Minibinder variants against a Bacillales HTH hxlR-type domain-containing protein

The target was an HTH hxlR-type domain-containing protein from Bacillales.

Target sequence: MEFMPRCPQFEKGVELLSKRWSALIIHQLLQGPQRFINIDQALPNLSHKVLSERLRELEHEGLVRRDVYPESPVRIEYSLTDKGIAMTPVLEELFKWSVHWLPESDGDCPEHHTKHEEDHGDCPQ

Starting binder: SESKAEKRERKREVRLKFADYYYKAVYDINLLFRRKRRGVSTEAEDKKLEELMAELKKRTKEYKAALN

Co-folded model of the target and the binder:
Amino acid sequence: MEFMPRCPQFEKGVELLSKRWSALIIHQLLQGPQRFINIDQALPNLSHKVLSERLRELEHEGLVRRDVYPESPVRIEYSLTDKGIAMTPVLEELFKWSVHWLPESDGDCPEHHTKHEEDHGDCPQ
Amino acid sequence: SESKAEKRERKREVRLKFADYYYKAVYDINLLFRRKRRGVSTEAEDKKLEELMAELKKRTKEYKAALN
Repeated sequence: MEFMPRCPQFEKGVELLSKRWSALIIHQLLQGPQRFINIDQALPNLSHKVLSERLRELEHEGLVRRDVYPESPVRIEYSLTDKGIAMTPVLEELFKWSVHWLPESDGDCPEHHTKHEEDHGDCPQ
Repeated sequence: SESKAEKRERKREVRLKFADYYYKAVYDINLLFRRKRRGVSTEAEDKKLEELMAELKKRTKEYKAALN
């Protein structure tokens, strides 16, 4: 039996999408150039340190560009490169698939929901 | 009054309808914005960019309201 050969480029794409903050940052930047504070406010529970590290990684991967304007105070804007913008149809299909198939619950384990009336699987604590 | 199941279905339809608009709109906005930054956009394209951004803002606000 022959299997499809592994594709390193596809595996890198899967890795990108499996990093929670990377995909969400790219999705946020679909709206256009933003300052650090705008991205931070849109992504609650993401520390400034982690956001800064993730943005640097995305810049290194060629997905995000950072523009530094030597003003007082310094103005720094983040935007998607052409490579980053090319993710738009991928994120659209992921959004649609997720809305169609996945529940709206607060996370992987809805432990603070009311008791289930349906055959929704329980999540042991 | 709206049942929990009816609310979930209504929100799903609201999200899917907005997604059809949203991703097309942001893709067009990004292309025009990059042309403007490169200094190769026309006056008509700059006006279109402003119109698309205003429409996106309006429809995003309406979308958020429809989700309760």

All structures and binding outcomes described here were computed rather than measured.

Trial 1. Under Tyr23Phe and Phe33Lys, predicted affinity went down, and the start remained the working design. On the binder's first helix, Tyr23 had hydrogen-bonded to target His27 and nestled among Leu30, Thr88, Leu91, Glu92 and Phe95, while Phe33 had rested on target Pro33. The variant could not be placed reliably. Losing the tyrosine hydroxyl may have hurt, but the effects of the two swaps could not be separated.

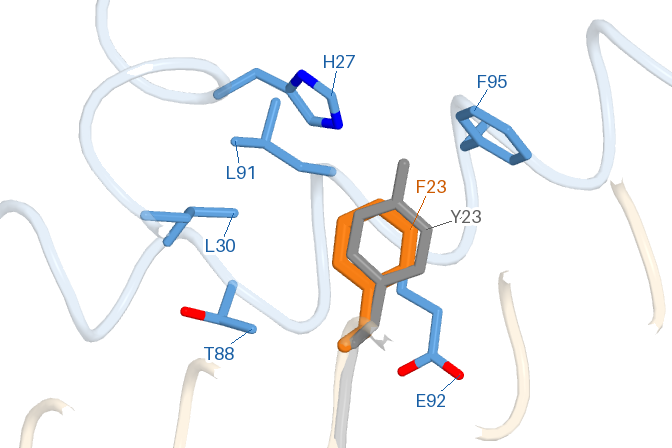
Tyr23Phe, with the old side chain in gray, the new one in orange, and target His27, Leu30, Thr88, Leu91, Glu92 and Phe95 in blue. In every panel, a dashed line is a polar contact in that particular model; the text follows the consensus of the predictions, so the two can differ.

Trial 2. With Lys11Arg and Phe33Leu, the binder was predicted to grip the target better, and both swaps entered the working design. Arginine kept the lysine's salt bridge to target Glu104. Leucine only grazed target Gly32 and Pro33, where phenylalanine had lain against the proline. These contacts did not explain the gain or show which swap produced it.

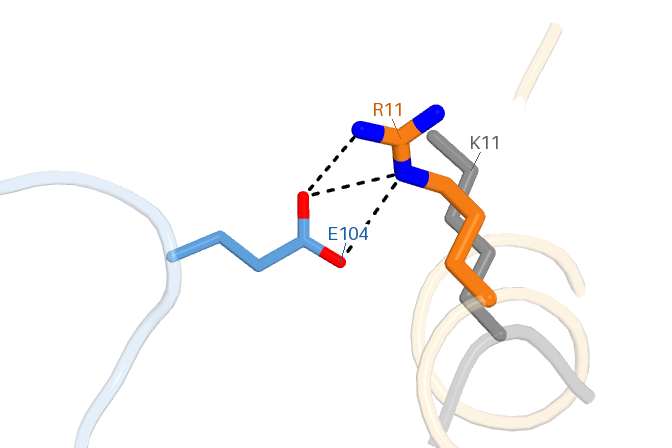
Lys11Arg beside target Glu104.

Trial 3. Leu16Ala likely disfavored complex formation, according to the prediction, and was dropped. Leucine had covered target Lys96, Val99 and His100, whereas alanine scarcely reached Val99. A lone methyl group probably buried too little of this helical surface.

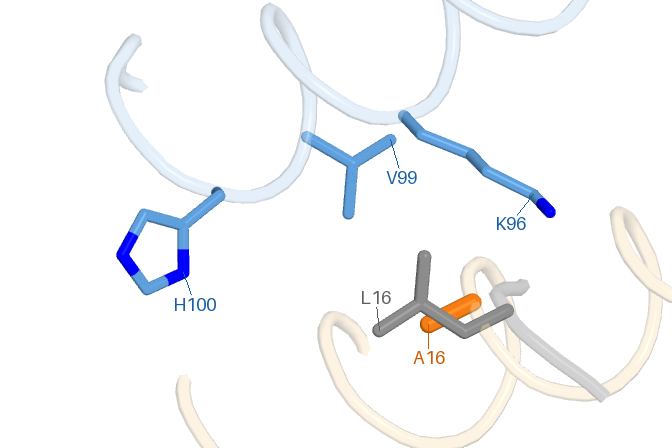
Leu16Ala with target Lys96, Val99 and His100.

Trial 4. As modelled, the Val26Met variant seemed to bind less strongly than the working design, and it was set aside. Both side chains lay against target Leu30. Elsewhere, binder Tyr22 lost contact with target Gln31, although other contacts formed, including a salt bridge from binder Arg37 to target Glu77. These mixed changes gave no clear reason for the decline.

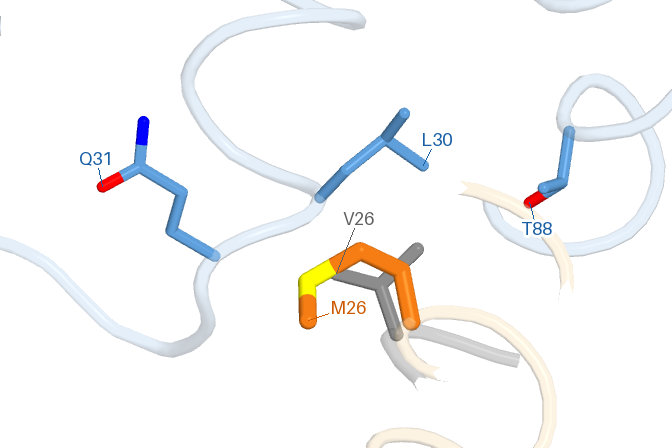
Val26Met near target Leu30, Gln31 and Thr88.

Trial 5. Under Tyr23Ser and Arg34Tyr, computed affinity fell sharply, and neither swap was kept. No dependable model of the complex emerged. Serine was presumably too small to replace the tyrosine ring between target His27 and Phe95, and tyrosine at binder position 34 lacked the charge for arginine's salt bridge to target Asp82. Either change could have contributed.

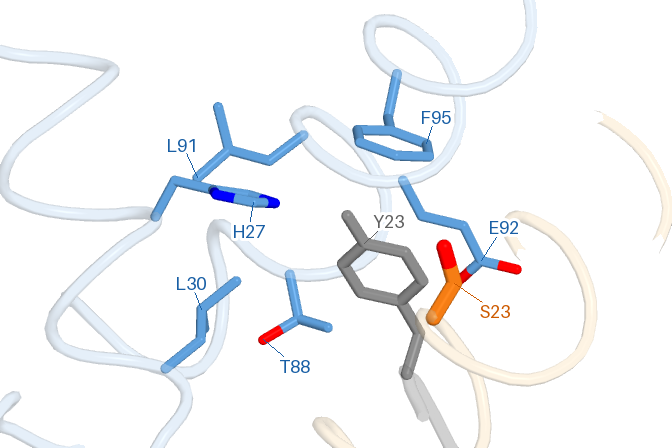
Tyr23Ser among target residues including His27, Leu30 and Phe95.

Trial 6. With Ala19Met and Val26Ile, the predicted grip was far worse, so the working design stood. Binder Ala19 had sat against target Phe95, and binder Val26 against target Leu30. Both swaps kept the hydrophobic character but added bulk, which suggested crowding. The variant's placement was too uncertain to confirm this at either site.

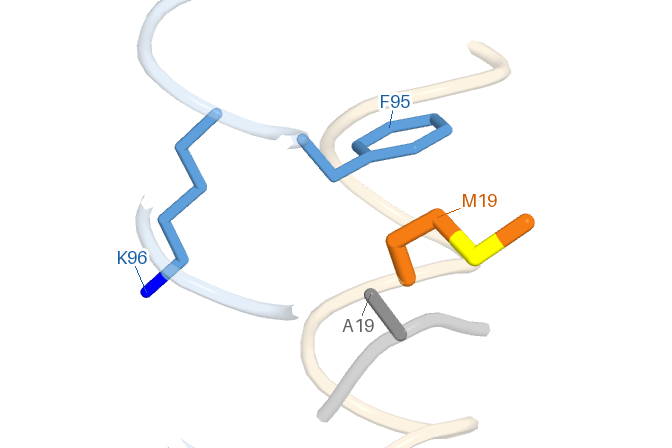
Ala19Met beside target Phe95 and Lys96.

Trial 7. Tyr22Asn was predicted to disfavor complex formation and was not carried forward. Tyrosine had leaned on target Gln31, but asparagine found no lasting partner. The binder shifted, bringing its Tyr27 against target Ile85 and Thr88. The ring at position 22 may have helped hold the helix in its earlier orientation.

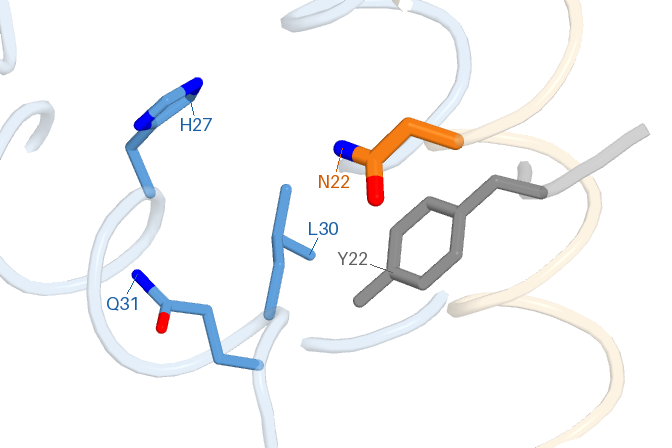
Tyr22Asn with target His27, Leu30 and Gln31.

Trial 8. The Ala19Glu variant appeared in the prediction to bind far less strongly than the working design and was discarded. Alanine had fitted against target Phe95, and with glutamate there was no reliable bound arrangement. A longer, negatively charged side chain was probably hard to accommodate so close to that aromatic ring.

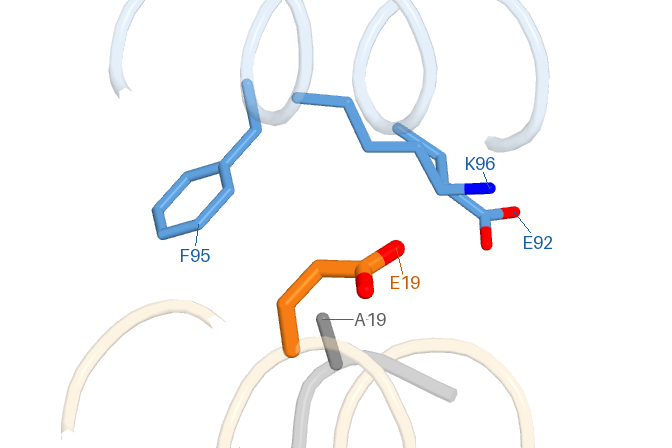
Ala19Glu near target Glu92, Phe95 and Lys96.

Trial 9. Under Arg15Lys, predicted affinity went up, and the swap joined the working design. Both residues laid their hydrocarbon stems along target Phe95 and Val99 and formed a salt bridge with Glu104. A long, positive side chain seemed to suit this hydrophobic patch with an acidic neighbor, but the contacts did not reveal why lysine did better.

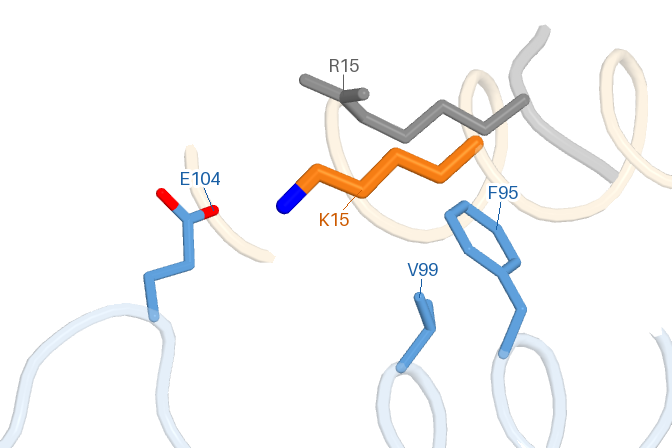
Arg15Lys with target Phe95, Val99 and Glu104.

Trial 10. With Val26Glu, the binder was expected to grip the target far worse, and valine stayed. Valine had sat snugly on target Leu30, whereas glutamate only brushed Leu30 and Gln31. Trading a hydrophobic contact for a charge that prefers water was a plausible cost. Binder Arg34 also came near the like charge of target Arg65.

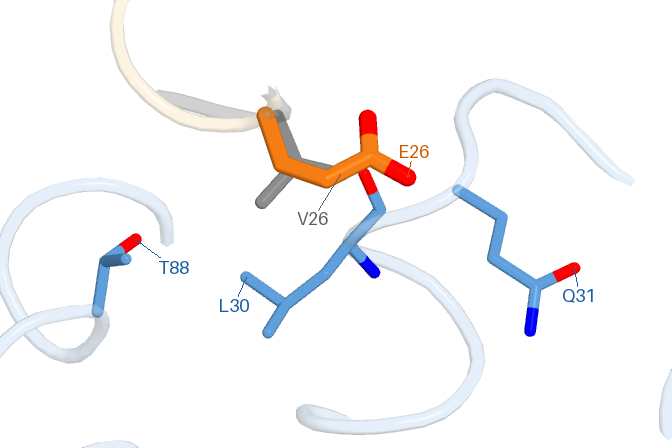
Val26Glu beside target Leu30, Gln31 and Thr88.

Trial 11. Arg12Met and Leu16Val together likely disfavored complex formation, as computed, and were dropped. Methionine preserved arginine's contact with target Val99. Valine lost leucine's contact with target Lys96 and only skimmed Val99. The shorter reach at position 16 recalled trial 3, although a cost from Arg12Met could not be excluded.

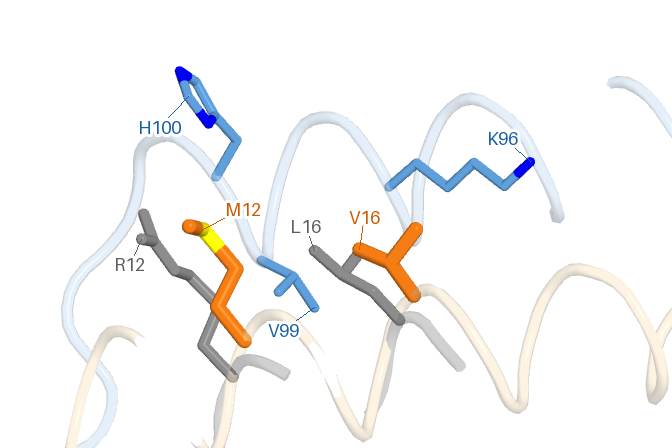
Arg12Met and Leu16Val with target Lys96, Val99 and His100.

Trial 12. The variant carrying Arg12Tyr and Asn30Val was predicted to bind much less strongly than the working design and was not kept. Binder Arg12 had rested on target Val99, while binder Asn30 had hydrogen-bonded to the backbone of target Leu30 and touched Ile85. Valine's side chain could not make that bond, and tyrosine may have fitted poorly. With two swaps and no trustworthy complex, the cause remained open.

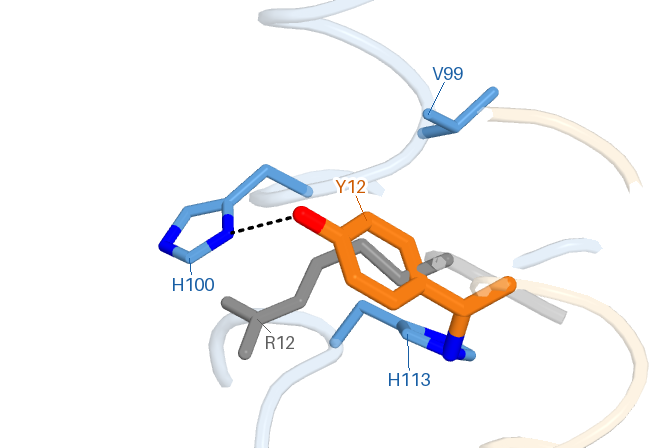
Arg12Tyr near target Val99, His100 and His113.

Trial 13. Under Arg12Lys, modelled affinity held about steady, and the working design kept arginine. Both side chains lay against target Val99, which suggested that either long, flexible stem could supply this contact.

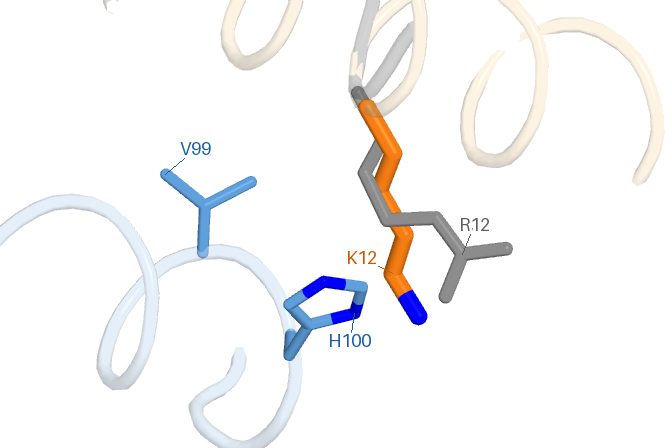
Arg12Lys beside target Val99 and His100.

Trial 14. With Arg34Asn, the binder was predicted to grip the target far better, and the swap was carried forward. Arginine had lain against target Asp82 and formed a salt bridge with it. Asparagine instead hydrogen-bonded to both Asp82 and the backbone of Leu80, on a target strand. A short amide, able to donate and accept hydrogen bonds, may have fitted more precisely here. Elsewhere, binder Arg12 gained a hydrogen bond to the backbone of target Val99, and binder Tyr23 lost touch with target Leu91.

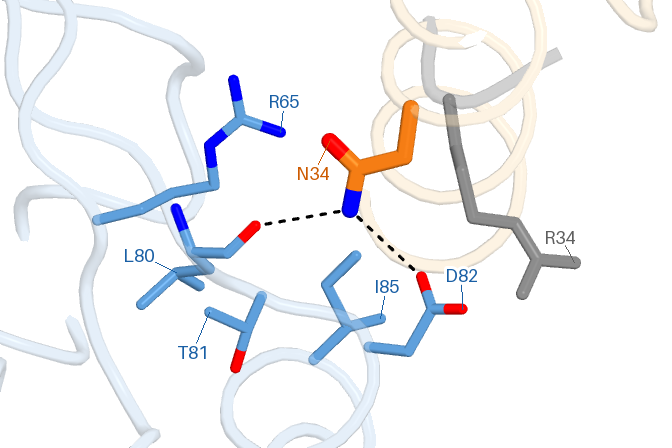
Arg34Asn among target Arg65, Leu80, Thr81, Asp82 and Ile85.

Trial 15. Asn30Arg was computed to disfavor complex formation strongly and was rejected. Arginine touched target Gly32 and Ile85 but lacked asparagine's hydrogen bond to the backbone of target Leu30. The binder moved, its Leu31 leaving target Ile85 and its Asn34 losing the bond to target Leu80. The larger side chain thus appeared to disturb its neighbors as well.

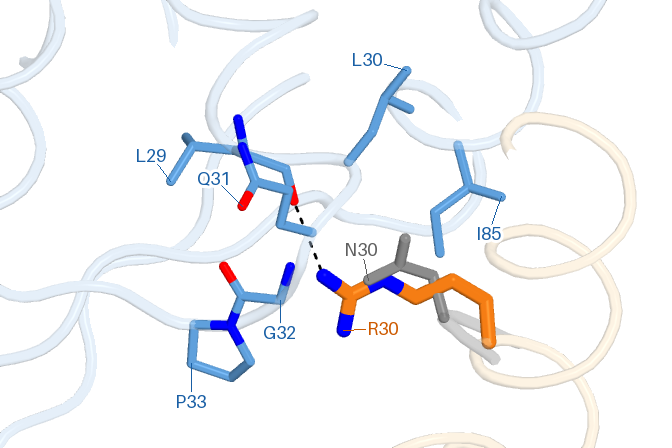
Asn30Arg with target Leu29 through Pro33 and Ile85.

Trial 16. The variant with Lys15Ile and Tyr23Phe seemed, as modelled, to bind less strongly than the working design, which stayed unchanged. Isoleucine still met target Phe95 and Val99 but lost the salt bridge to Glu104. Phenylalanine kept the ring's packing and added target Leu91 but lost the hydrogen bond to His27. Packing alone apparently did not replace the polar contacts, though the share of each swap was unknown.

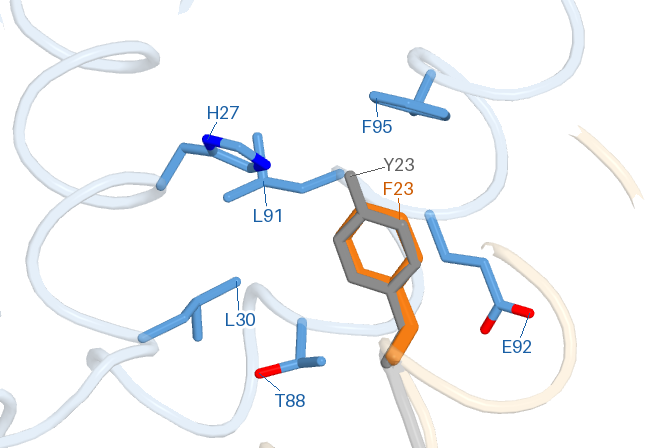
Tyr23Phe among target residues including His27, Leu91 and Phe95.

Trial 17. Under Ala19Lys and Asn34Gln, predicted affinity dropped steeply, and both swaps were discarded. Lysine formed a salt bridge with target Glu92, but binder Asp20 lost its own with target Lys96. Glutamine kept the backbone bond to target Leu80 and touched Ile85, while losing the bond to Asp82. Either longer side chain may have upset a close fit.

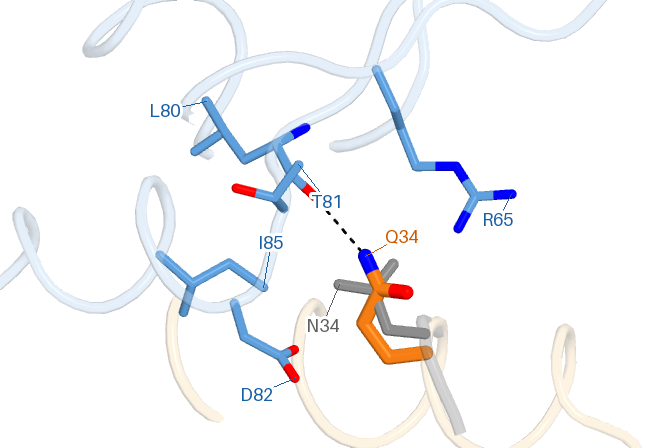
Asn34Gln near target Arg65, Leu80, Thr81, Asp82 and Ile85.

Trial 18. With Lys15Asp, the computed grip was worse, and lysine stayed. Aspartate still touched target Phe95 but lost both the contact with Val99 and the salt bridge to Glu104. It was probably too short for the first, and its charge ruled out the second. Binder Lys24 also came near the positive charge of target Lys96.

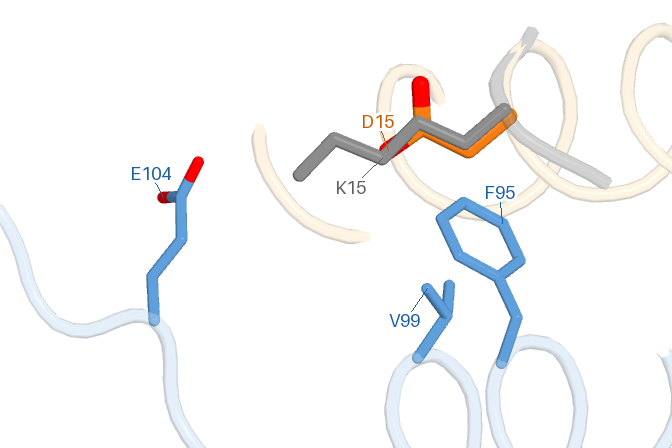
Lys15Asp with target Phe95, Val99 and Glu104.

The best design overall came from trial 14 and carried Lys11Arg, Arg15Lys, Phe33Leu and Arg34Asn. It was predicted to bind far better than the start, with a confidently modelled interface.

Final binder: SESKAEKRERRREVKLKFADYYYKAVYDINLLLNRKRRGVSTEAEDKKLEELMAELKKRTKEYKAALN

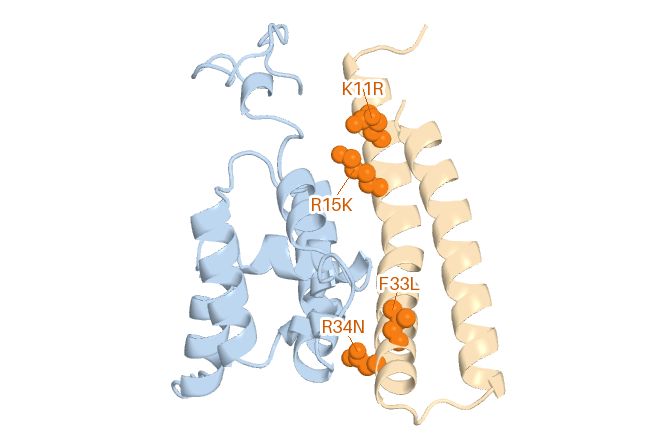
The whole final complex, with the target in pale blue, the binder in pale orange and the side chains that differ from the start as orange spheres.

The predictions favored a binder that engaged this target along one helix. Near its beginning, they favored positive residues at positions 11 and 15 facing target Glu104, with lysine preferred at 15. Arginine or lysine served at 12, and leucine at 16 covered target Lys96, Val99 and His100. In the middle, they favored a small alanine at 19 against target Phe95, tyrosine at 22, and a compact, hydrophobic valine at 26 against target Leu30. Binder Tyr23 combined broad packing with a hydrogen bond to target His27, although it was never swapped alone. Farther along, asparagines at 30 and 34 bonded to the target backbone at Leu30 and Leu80, and binder Asn34 and Arg38 both engaged target Asp82.

The predictions argued against negative charge at binder positions 15, 19 or 26, shorter side chains at 16 or 22, methionine at 26 and arginine at 30. Every variant with a larger residue at 19 or a replacement for Tyr23 also fared worse, though most carried a second swap.